The target was a DUF1858 domain-containing protein from the Microgenomates group.

Target sequence: MDKKKSSVSRKSPYLITKKDLIADIVQKSPRAIELLAEYGLYCVSCPLNQFDNLETGSKIHGMTENETGDMIKEINLQLMKEAKDKSK

Starting nanobody, numbered sequentially along the chain: QVQLVESGGGLVQAGGSLRLSCAASERTFSNYAMGWFRQAPGKEREFVAAIGRLGVVTDYADSVKGRFTISRDNNKNTISLQMNSLKPEDTAVYYCAADQGYSIRQSVESYDHWGQGTQVTVSS

Computed backbone of the complex, before any changes:
Amino acid sequence: MDKKKSSVSRKSPYLITKKDLIADIVQKSPRAIELLAEYGLYCVSCPLNQFDNLETGSKIHGMTENETGDMIKEINLQLMKEAKDKSK
Amino acid sequence: QVQLVESGGGLVQAGGSLRLSCAASERTFSNYAMGWFRQAPGKEREFVAAIGRLGVVTDYADSVKGRFTISRDNNKNTISLQMNSLKPEDTAVYYCAADQGYSIRQSVESYDHWGQGTQVTVSS
Repeated sequence: MDKKKSSVSRKSPYLITKKDLIADIVQKSPRAIELLAEYGLYCVSCPLNQFDNLETGSKIHGMTENETGDMIKEINLQLMKEAKDKSK
Repeated sequence: QVQLVESGGGLVQAGGSLRLSCAASERTFSNYAMGWFRQAPGKEREFVAAIGRLGVVTDYADSVKGRFTISRDNNKNTISLQMNSLKPEDTAVYYCAADQGYSIRQSVESYDHWGQGTQVTVSS
């Protein structure tokens, strides 16, 4: 079992929502962009869609509203886990 | 097209444990939600467990909750199923499955890619 021993304070990570502009996610959370790419959403960072929010970008890739929500939940859980692991 | 190969099956006494592994052939393994299913003789294939693309979100059939744990390692292109407290009712061929959908699914029809299966036999 991995032990998490660090006592260092950590900032909360930037978490994404379906209403976030893709351009803002790119600037504020490069890590979230990498995780979106793991879902196959490589075009989320395309300049042509710089004013699209994540919901719109996901719909263009054929995702339902529920699928987009499930993806965002998993990405945010991973971001929180990674922020916690930095304290080690 | 992803190819899936299960391993780790065998014969075990009731109360024992086994760990199944499923190796995938494709570098874009993270593009798949993954699941384990099982089929006992004379029965239909049934859902056991599923895991999301990042390995964080999981779901289990009620009959295995608390005893089975699904996990994935996207760097090694594998998923695993840790099976503890095994019962004779768990005897089945276990199948690894992959789906390109964006959410985990419990139905057999949702999965497009299947392994060959590995036999698990739990003796009383």

All structures and changes in binding described here were predicted by computation, and none was measured.

The first step was L54P/V57A, both in the nanobody's CDR2. Leu54 lay against the target's Leu35, Glu38, Tyr39, Glu74 and Ile75, Val57 rested on Glu74, and both hydrogen-bonded to Glu74 through their backbones. The variant was expected to be a weaker binder than its parent, the starting design. It could not be placed reliably on the target. Proline lacks a backbone NH and alanine offers little surface, so either swap may have loosened CDR2.

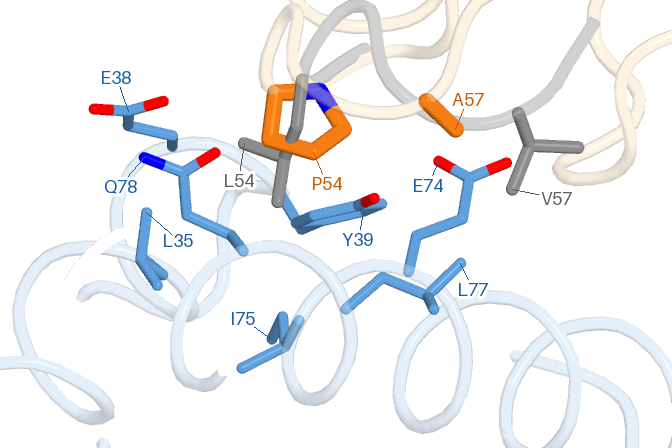
L54P/V57A near the target's Leu35, Tyr39 and Glu74, with old side chains in gray, new ones in orange and target residues in blue. Dashes in these pictures mark polar contacts in a single prediction; a bond that most other predictions lack is treated as absent in the text.

Y32R/R53F changed Tyr32 in CDR1, which had no lasting target contact, and Arg53 in CDR2, which leaned on the target's Tyr39 and hydrogen-bonded to its backbone. Weaker binding was predicted, with no dependable pose. A phenylalanine side chain cannot donate that hydrogen bond, which may have contributed.

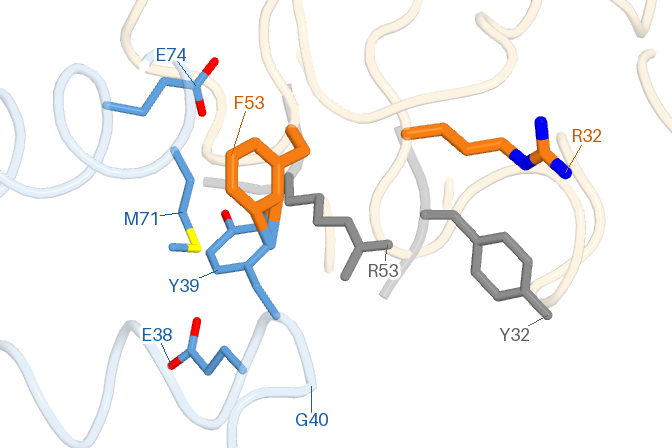
Y32R/R53F with the target's Glu38, Tyr39 and Glu74.

Next came G52D/Y102H. Gly52 in CDR2 only grazed the target's Glu74, while Tyr102 in CDR3 lay against Met63 and Glu67. This pair was also expected to give a weaker binder, and its placement was uncertain. Aspartate may have been repelled by Glu74, and histidine offers a smaller, more polar ring.

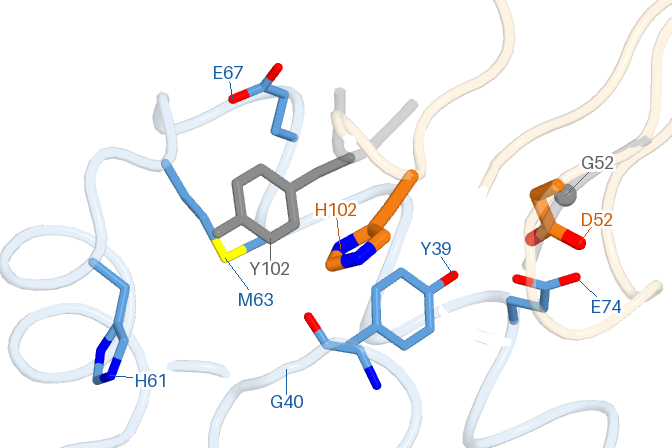
G52D/Y102H overlaid on the parent's pose, near the target's Met63, Glu67 and Glu74.

N31Q/Y102I again replaced the tyrosine beside Met63 and Glu67, along with CDR1's Asn31, which brushed the target's Glu38, Tyr39 and Gly40. The prediction was for weaker binding. No clear pose emerged, though branched isoleucine may have been a poor substitute for a flat ring.

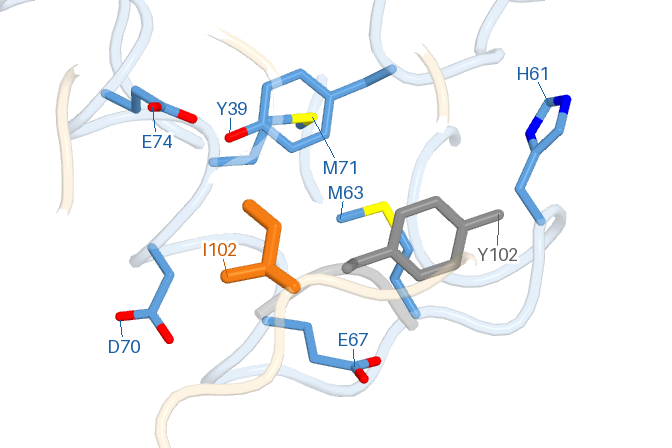
Y102I overlaid on the parent's pose, near the target's Met63 and Glu67.

R53I/V56R altered Arg53, the partner of the target's Tyr39, and Val56, which touched Glu74, Leu77 and Gln78 and made a backbone hydrogen bond to Glu74. A weaker binder was expected, and the complex was poorly defined. Isoleucine could not supply arginine's hydrogen bond, and a long, charged residue may have suited Leu77 less than valine did.

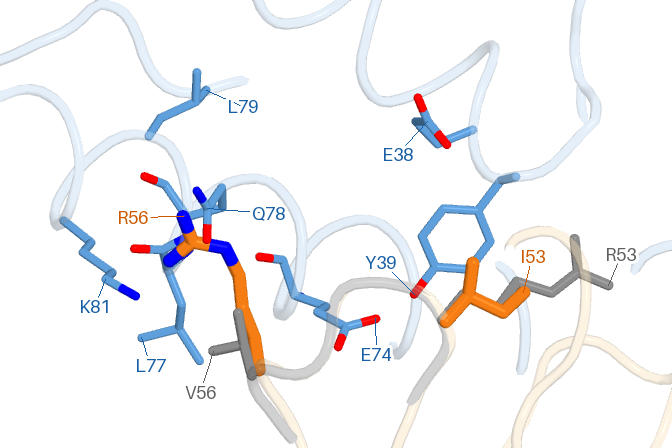
R53I/V56R overlaid on the parent's pose, near the target's Tyr39, Glu74, Leu77 and Gln78.

N31V/Y102R returned to the lightly engaged Asn31 and to Tyr102, the neighbor of Met63 and Glu67. The variant was predicted to bind more weakly and had no trustworthy pose. Arginine could in principle pair with Glu67, but any such gain apparently failed to offset the other changes.

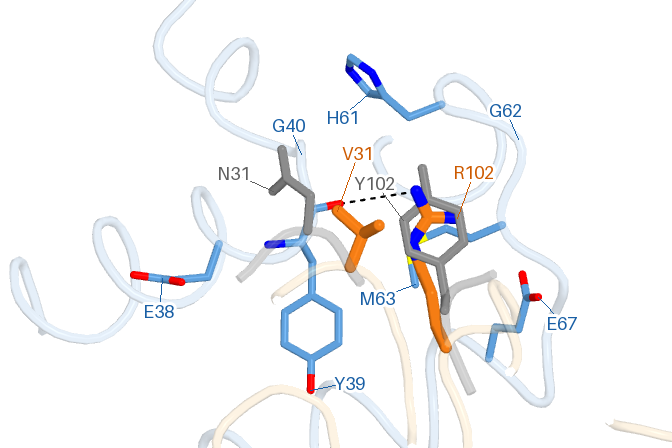
N31V/Y102R with the target's Tyr39, Met63 and Glu67.

In V57A/S103R, the outgoing residues were Val57, on the target's Glu74, and CDR3's Ser103, which touched and hydrogen-bonded to Asp70. Binding was expected to weaken, and the docking was unresolved. Alanine may have covered too little of Glu74, or arginine may have been too large despite its complementary charge.

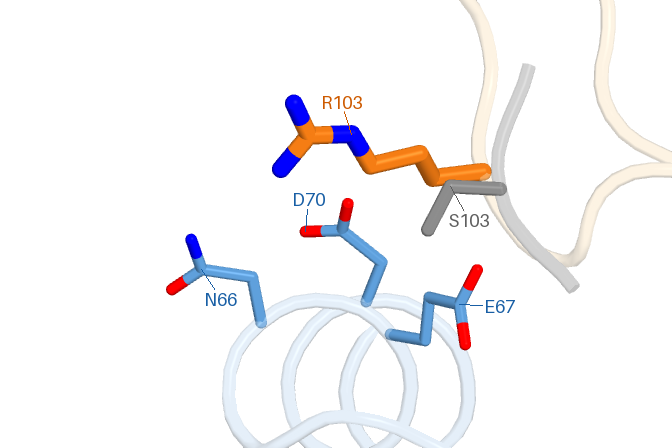
S103R beside the target's Asn66, Glu67 and Asp70.

L54R/Y102M replaced Leu54, nestled among the target's Leu35, Tyr39 and Ile75, and Tyr102, beside Met63 and Glu67. This too was expected to be a weaker binder, with no reliable placement. A charge in leucine's largely nonpolar niche could have been costly, as could losing the tyrosine ring. The starting design remained the parent.

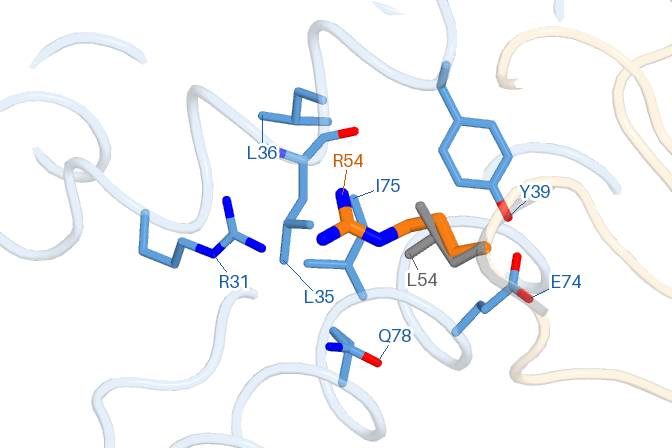
L54R overlaid on the parent's pose, among the target's Leu35, Tyr39 and Ile75.

G52L/V57I enlarged two CDR2 residues at the target's Glu74: Gly52 skimmed it, and Val57 rested on it and bonded to it through the backbone. The result was expected to be a much stronger binder and became the parent. Leu52 now pressed against Glu74, while Ile57 kept the hydrogen bond and extended to Lys73 and Leu77. In CDR3, Tyr102 gained contact with Tyr39, and Ser103 stopped nestling against Asp70 but kept its hydrogen bond. The added nonpolar bulk probably filled space along the helix, where even glutamate and lysine offer hydrocarbon stems. Neither swap was tested alone, so the credit belonged to the pair.

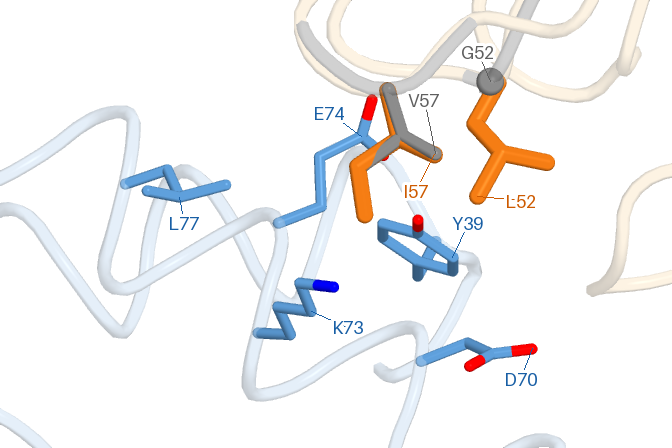
G52L/V57I with the target's Lys73, Glu74 and Leu77.

On this parent, L54F/Y102D changed Leu54 in its niche by the target's Leu35 and Ile75, and Tyr102, now spanning Tyr39, Met63 and Glu67. A much weaker binder was expected, and no convincing pose was found. Phenylalanine may have overfilled the niche, while aspartate traded a ring for a negative charge near Glu67.

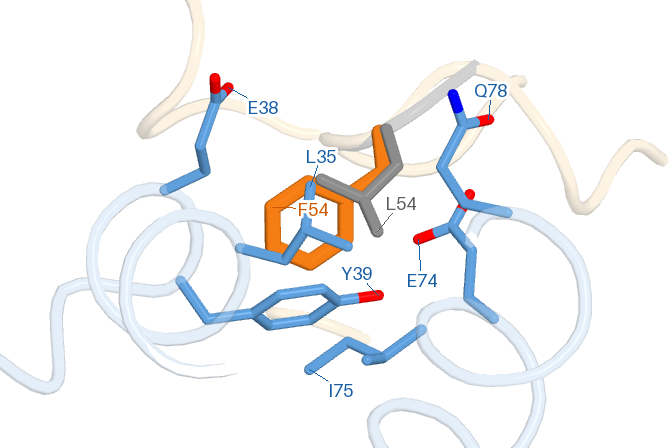
L54F overlaid on the parent's pose, near the target's Leu35, Tyr39 and Ile75.

L54F/G55V paired the same Leu54 swap with one at Gly55, whose backbone hydrogen-bonded to the target's Glu74. Predicted binding fell sharply, and the pose was again uncertain. Besides possible crowding by phenylalanine, valine may have resisted a backbone turn that glycine adopts easily.

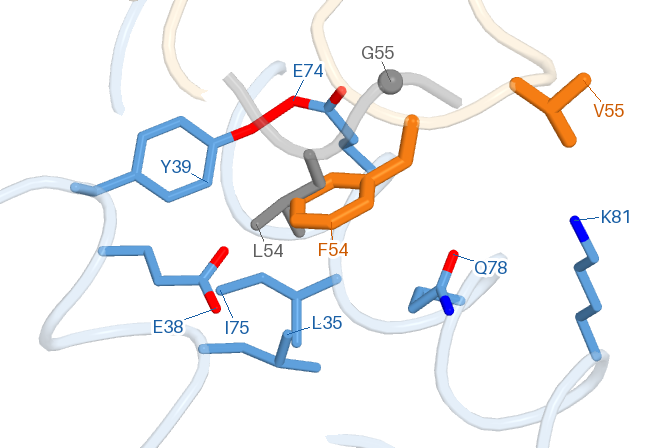
L54F/G55V with the target's Leu35, Tyr39, Glu74 and Gln78.

R53S/S103W replaced Arg53 and Ser103, hydrogen-bonded to the target's Tyr39 backbone and Asp70, respectively. The variant was expected to be a far weaker binder and could not be docked with confidence. Serine probably lacked arginine's reach, and tryptophan may have been too bulky beside Asp70.

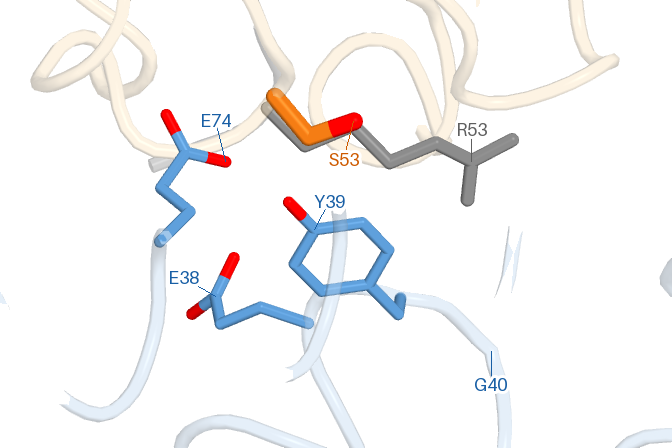
R53S near the target's Glu38, Tyr39 and Gly40.

I57F/Y102W introduced larger side chains at Ile57, which lay along the target's Lys73, Glu74 and Leu77, and at Tyr102, against Tyr39, Met63 and Glu67. Much weaker binding was predicted. Yet both new residues kept the old contacts, Phe57 also reached Asp70, and Trp102 added a hydrogen bond to the Tyr39 backbone. Ser103, however, lost its bond to Asp70. The rings may have displaced it, though the contacts did not fully explain so large a drop.

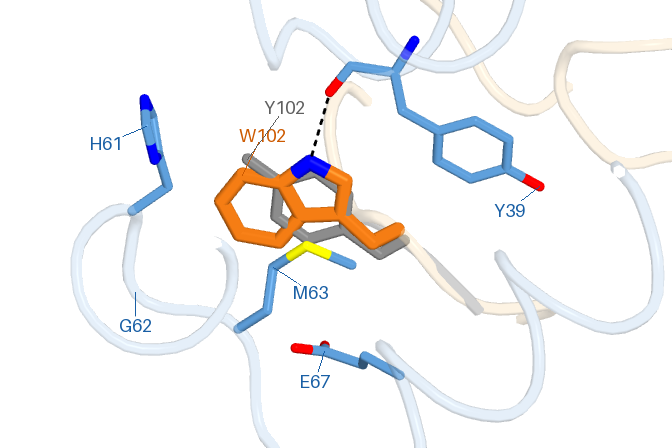
Y102W with the target's Tyr39, Met63 and Glu67.

Y102T/R105K changed two CDR3 residues that met the target's Glu67: Tyr102, which also touched Tyr39 and Met63, and Arg105, which formed a salt bridge with it. The expectation was a much weaker binder. Thr102 still touched Tyr39 and Met63 and hydrogen-bonded to the Glu67 backbone, but Lys105 made no persistent contact. Losing the salt bridge and the ring's broad surface were both plausible causes. Lysine kept the charge but lacked arginine's reach and forked tip.

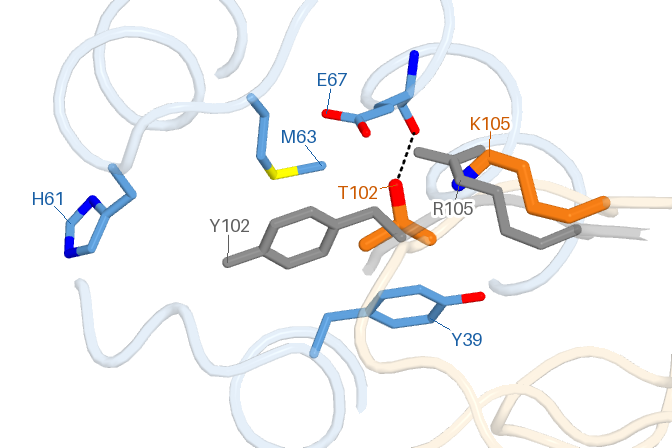
Y102T/R105K with the target's Tyr39, Met63 and Glu67.

A33V/T58A involved Ala33 in CDR1 and Thr58 in CDR2, neither in steady contact with the target. This variant was expected to be a stronger binder and took over as the parent. The new residues stayed off the target too, so contacts did not explain the gain. One or both may have helped settle the loops into their bound shape.

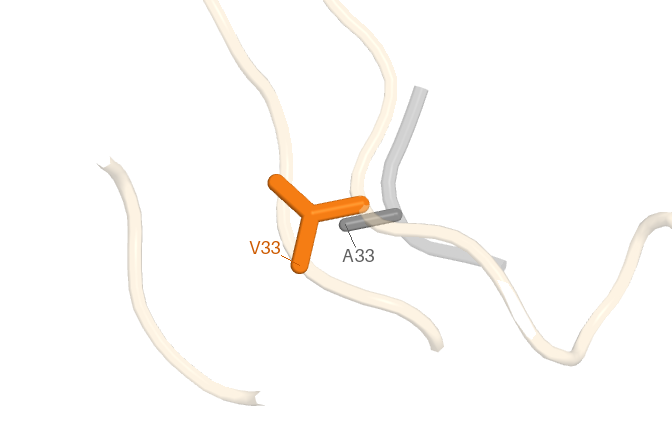
A33V, with no target residue close enough to be drawn.

Y102L/S103T replaced Tyr102, lying on the target's Tyr39, Met63 and Glu67, and Ser103, bonded to Asp70. Binding was predicted to be far weaker. Leu102 retained Met63 and Glu67 but lost Tyr39, and Thr103 touched Glu67 instead of bonding to Asp70. These modest changes in shape seemed enough to disturb CDR3's fit.

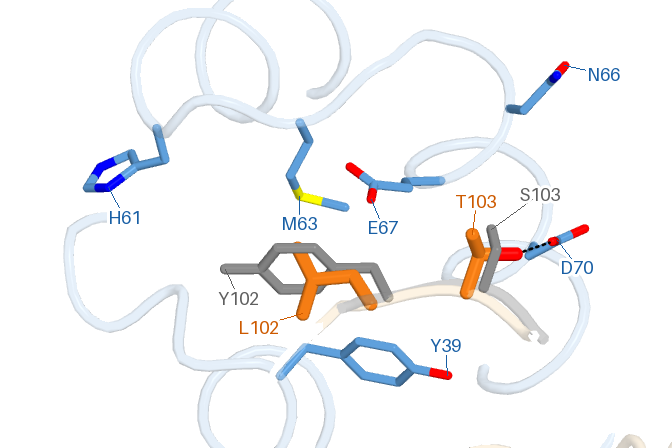
Y102L/S103T with the target's Tyr39, Met63, Glu67 and Asp70.

S30D/S103Y changed CDR1's Ser30, in faint contact with the target's Glu38, and Ser103, the partner of Asp70. The outcome was an expected much weaker binder, without a well-defined pose. Aspartate may have been repelled by Glu38, and tyrosine may have held its hydroxyl too far out to replace serine's.

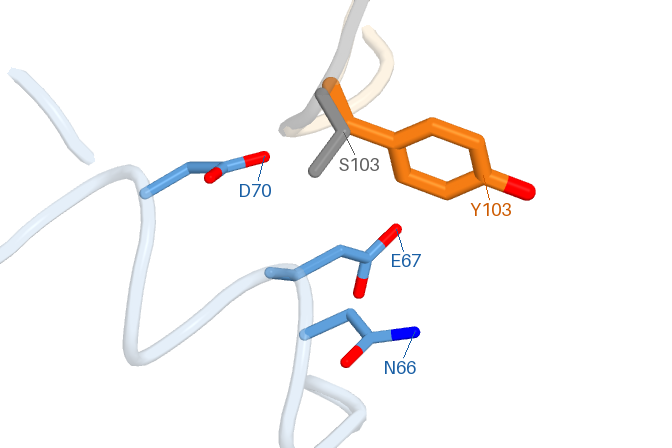
S103Y beside the target's Asn66, Glu67 and Asp70.

The best design overall carried A33V/G52L/V57I/T58A. It had a confidently modelled interface and was expected to be a much stronger binder than the starting nanobody.

Final sequence: QVQLVESGGGLVQAGGSLRLSCAASERTFSNYVMGWFRQAPGKEREFVAAILRLGVIADYADSVKGRFTISRDNNKNTISLQMNSLKPEDTAVYYCAADQGYSIRQSVESYDHWGQGTQVTVSS

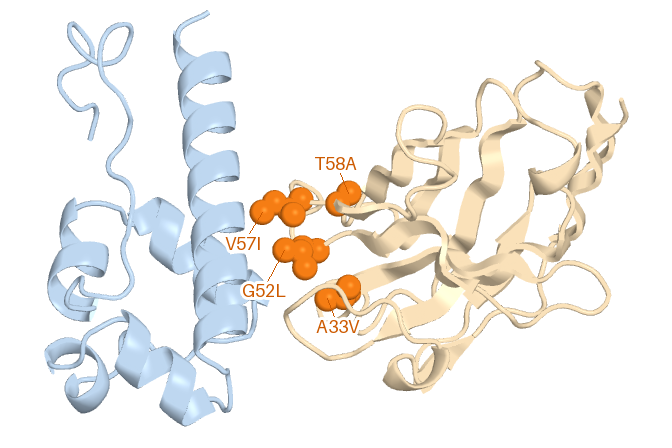
The whole final complex, with the target in pale blue, the nanobody in pale orange and side chains that differ from the start as orange spheres.

The predictions favored a binder whose CDR2 wrapped the target's helical Glu74, with backbone hydrogen bonds from positions 54 to 57 and aliphatic side chains around them. Leu52 covered Glu74, Leu54 fitted among Leu35, Tyr39 and Ile75, Val56 met Leu77 and Gln78, and Ile57 reached Lys73 and Leu77. Glycine was preferred at 55, and arginine at 53 for the Tyr39 backbone. In CDR3, the favored set was tyrosine at 102 across Tyr39 and the loop residue Met63, a small hydroxyl at 103 for Asp70, and arginine at 105 for Glu67. Val33 with Ala58 helped without touching the target.

The predictions argued against acidic residues near the target's glutamates, proline, charge or a ring at 54, shrinking or aromatic swaps at 57, extra bulk at 103, and every replacement tried for Arg53 or Tyr102. Because all swaps came in pairs, these preferences for single positions remained inferences.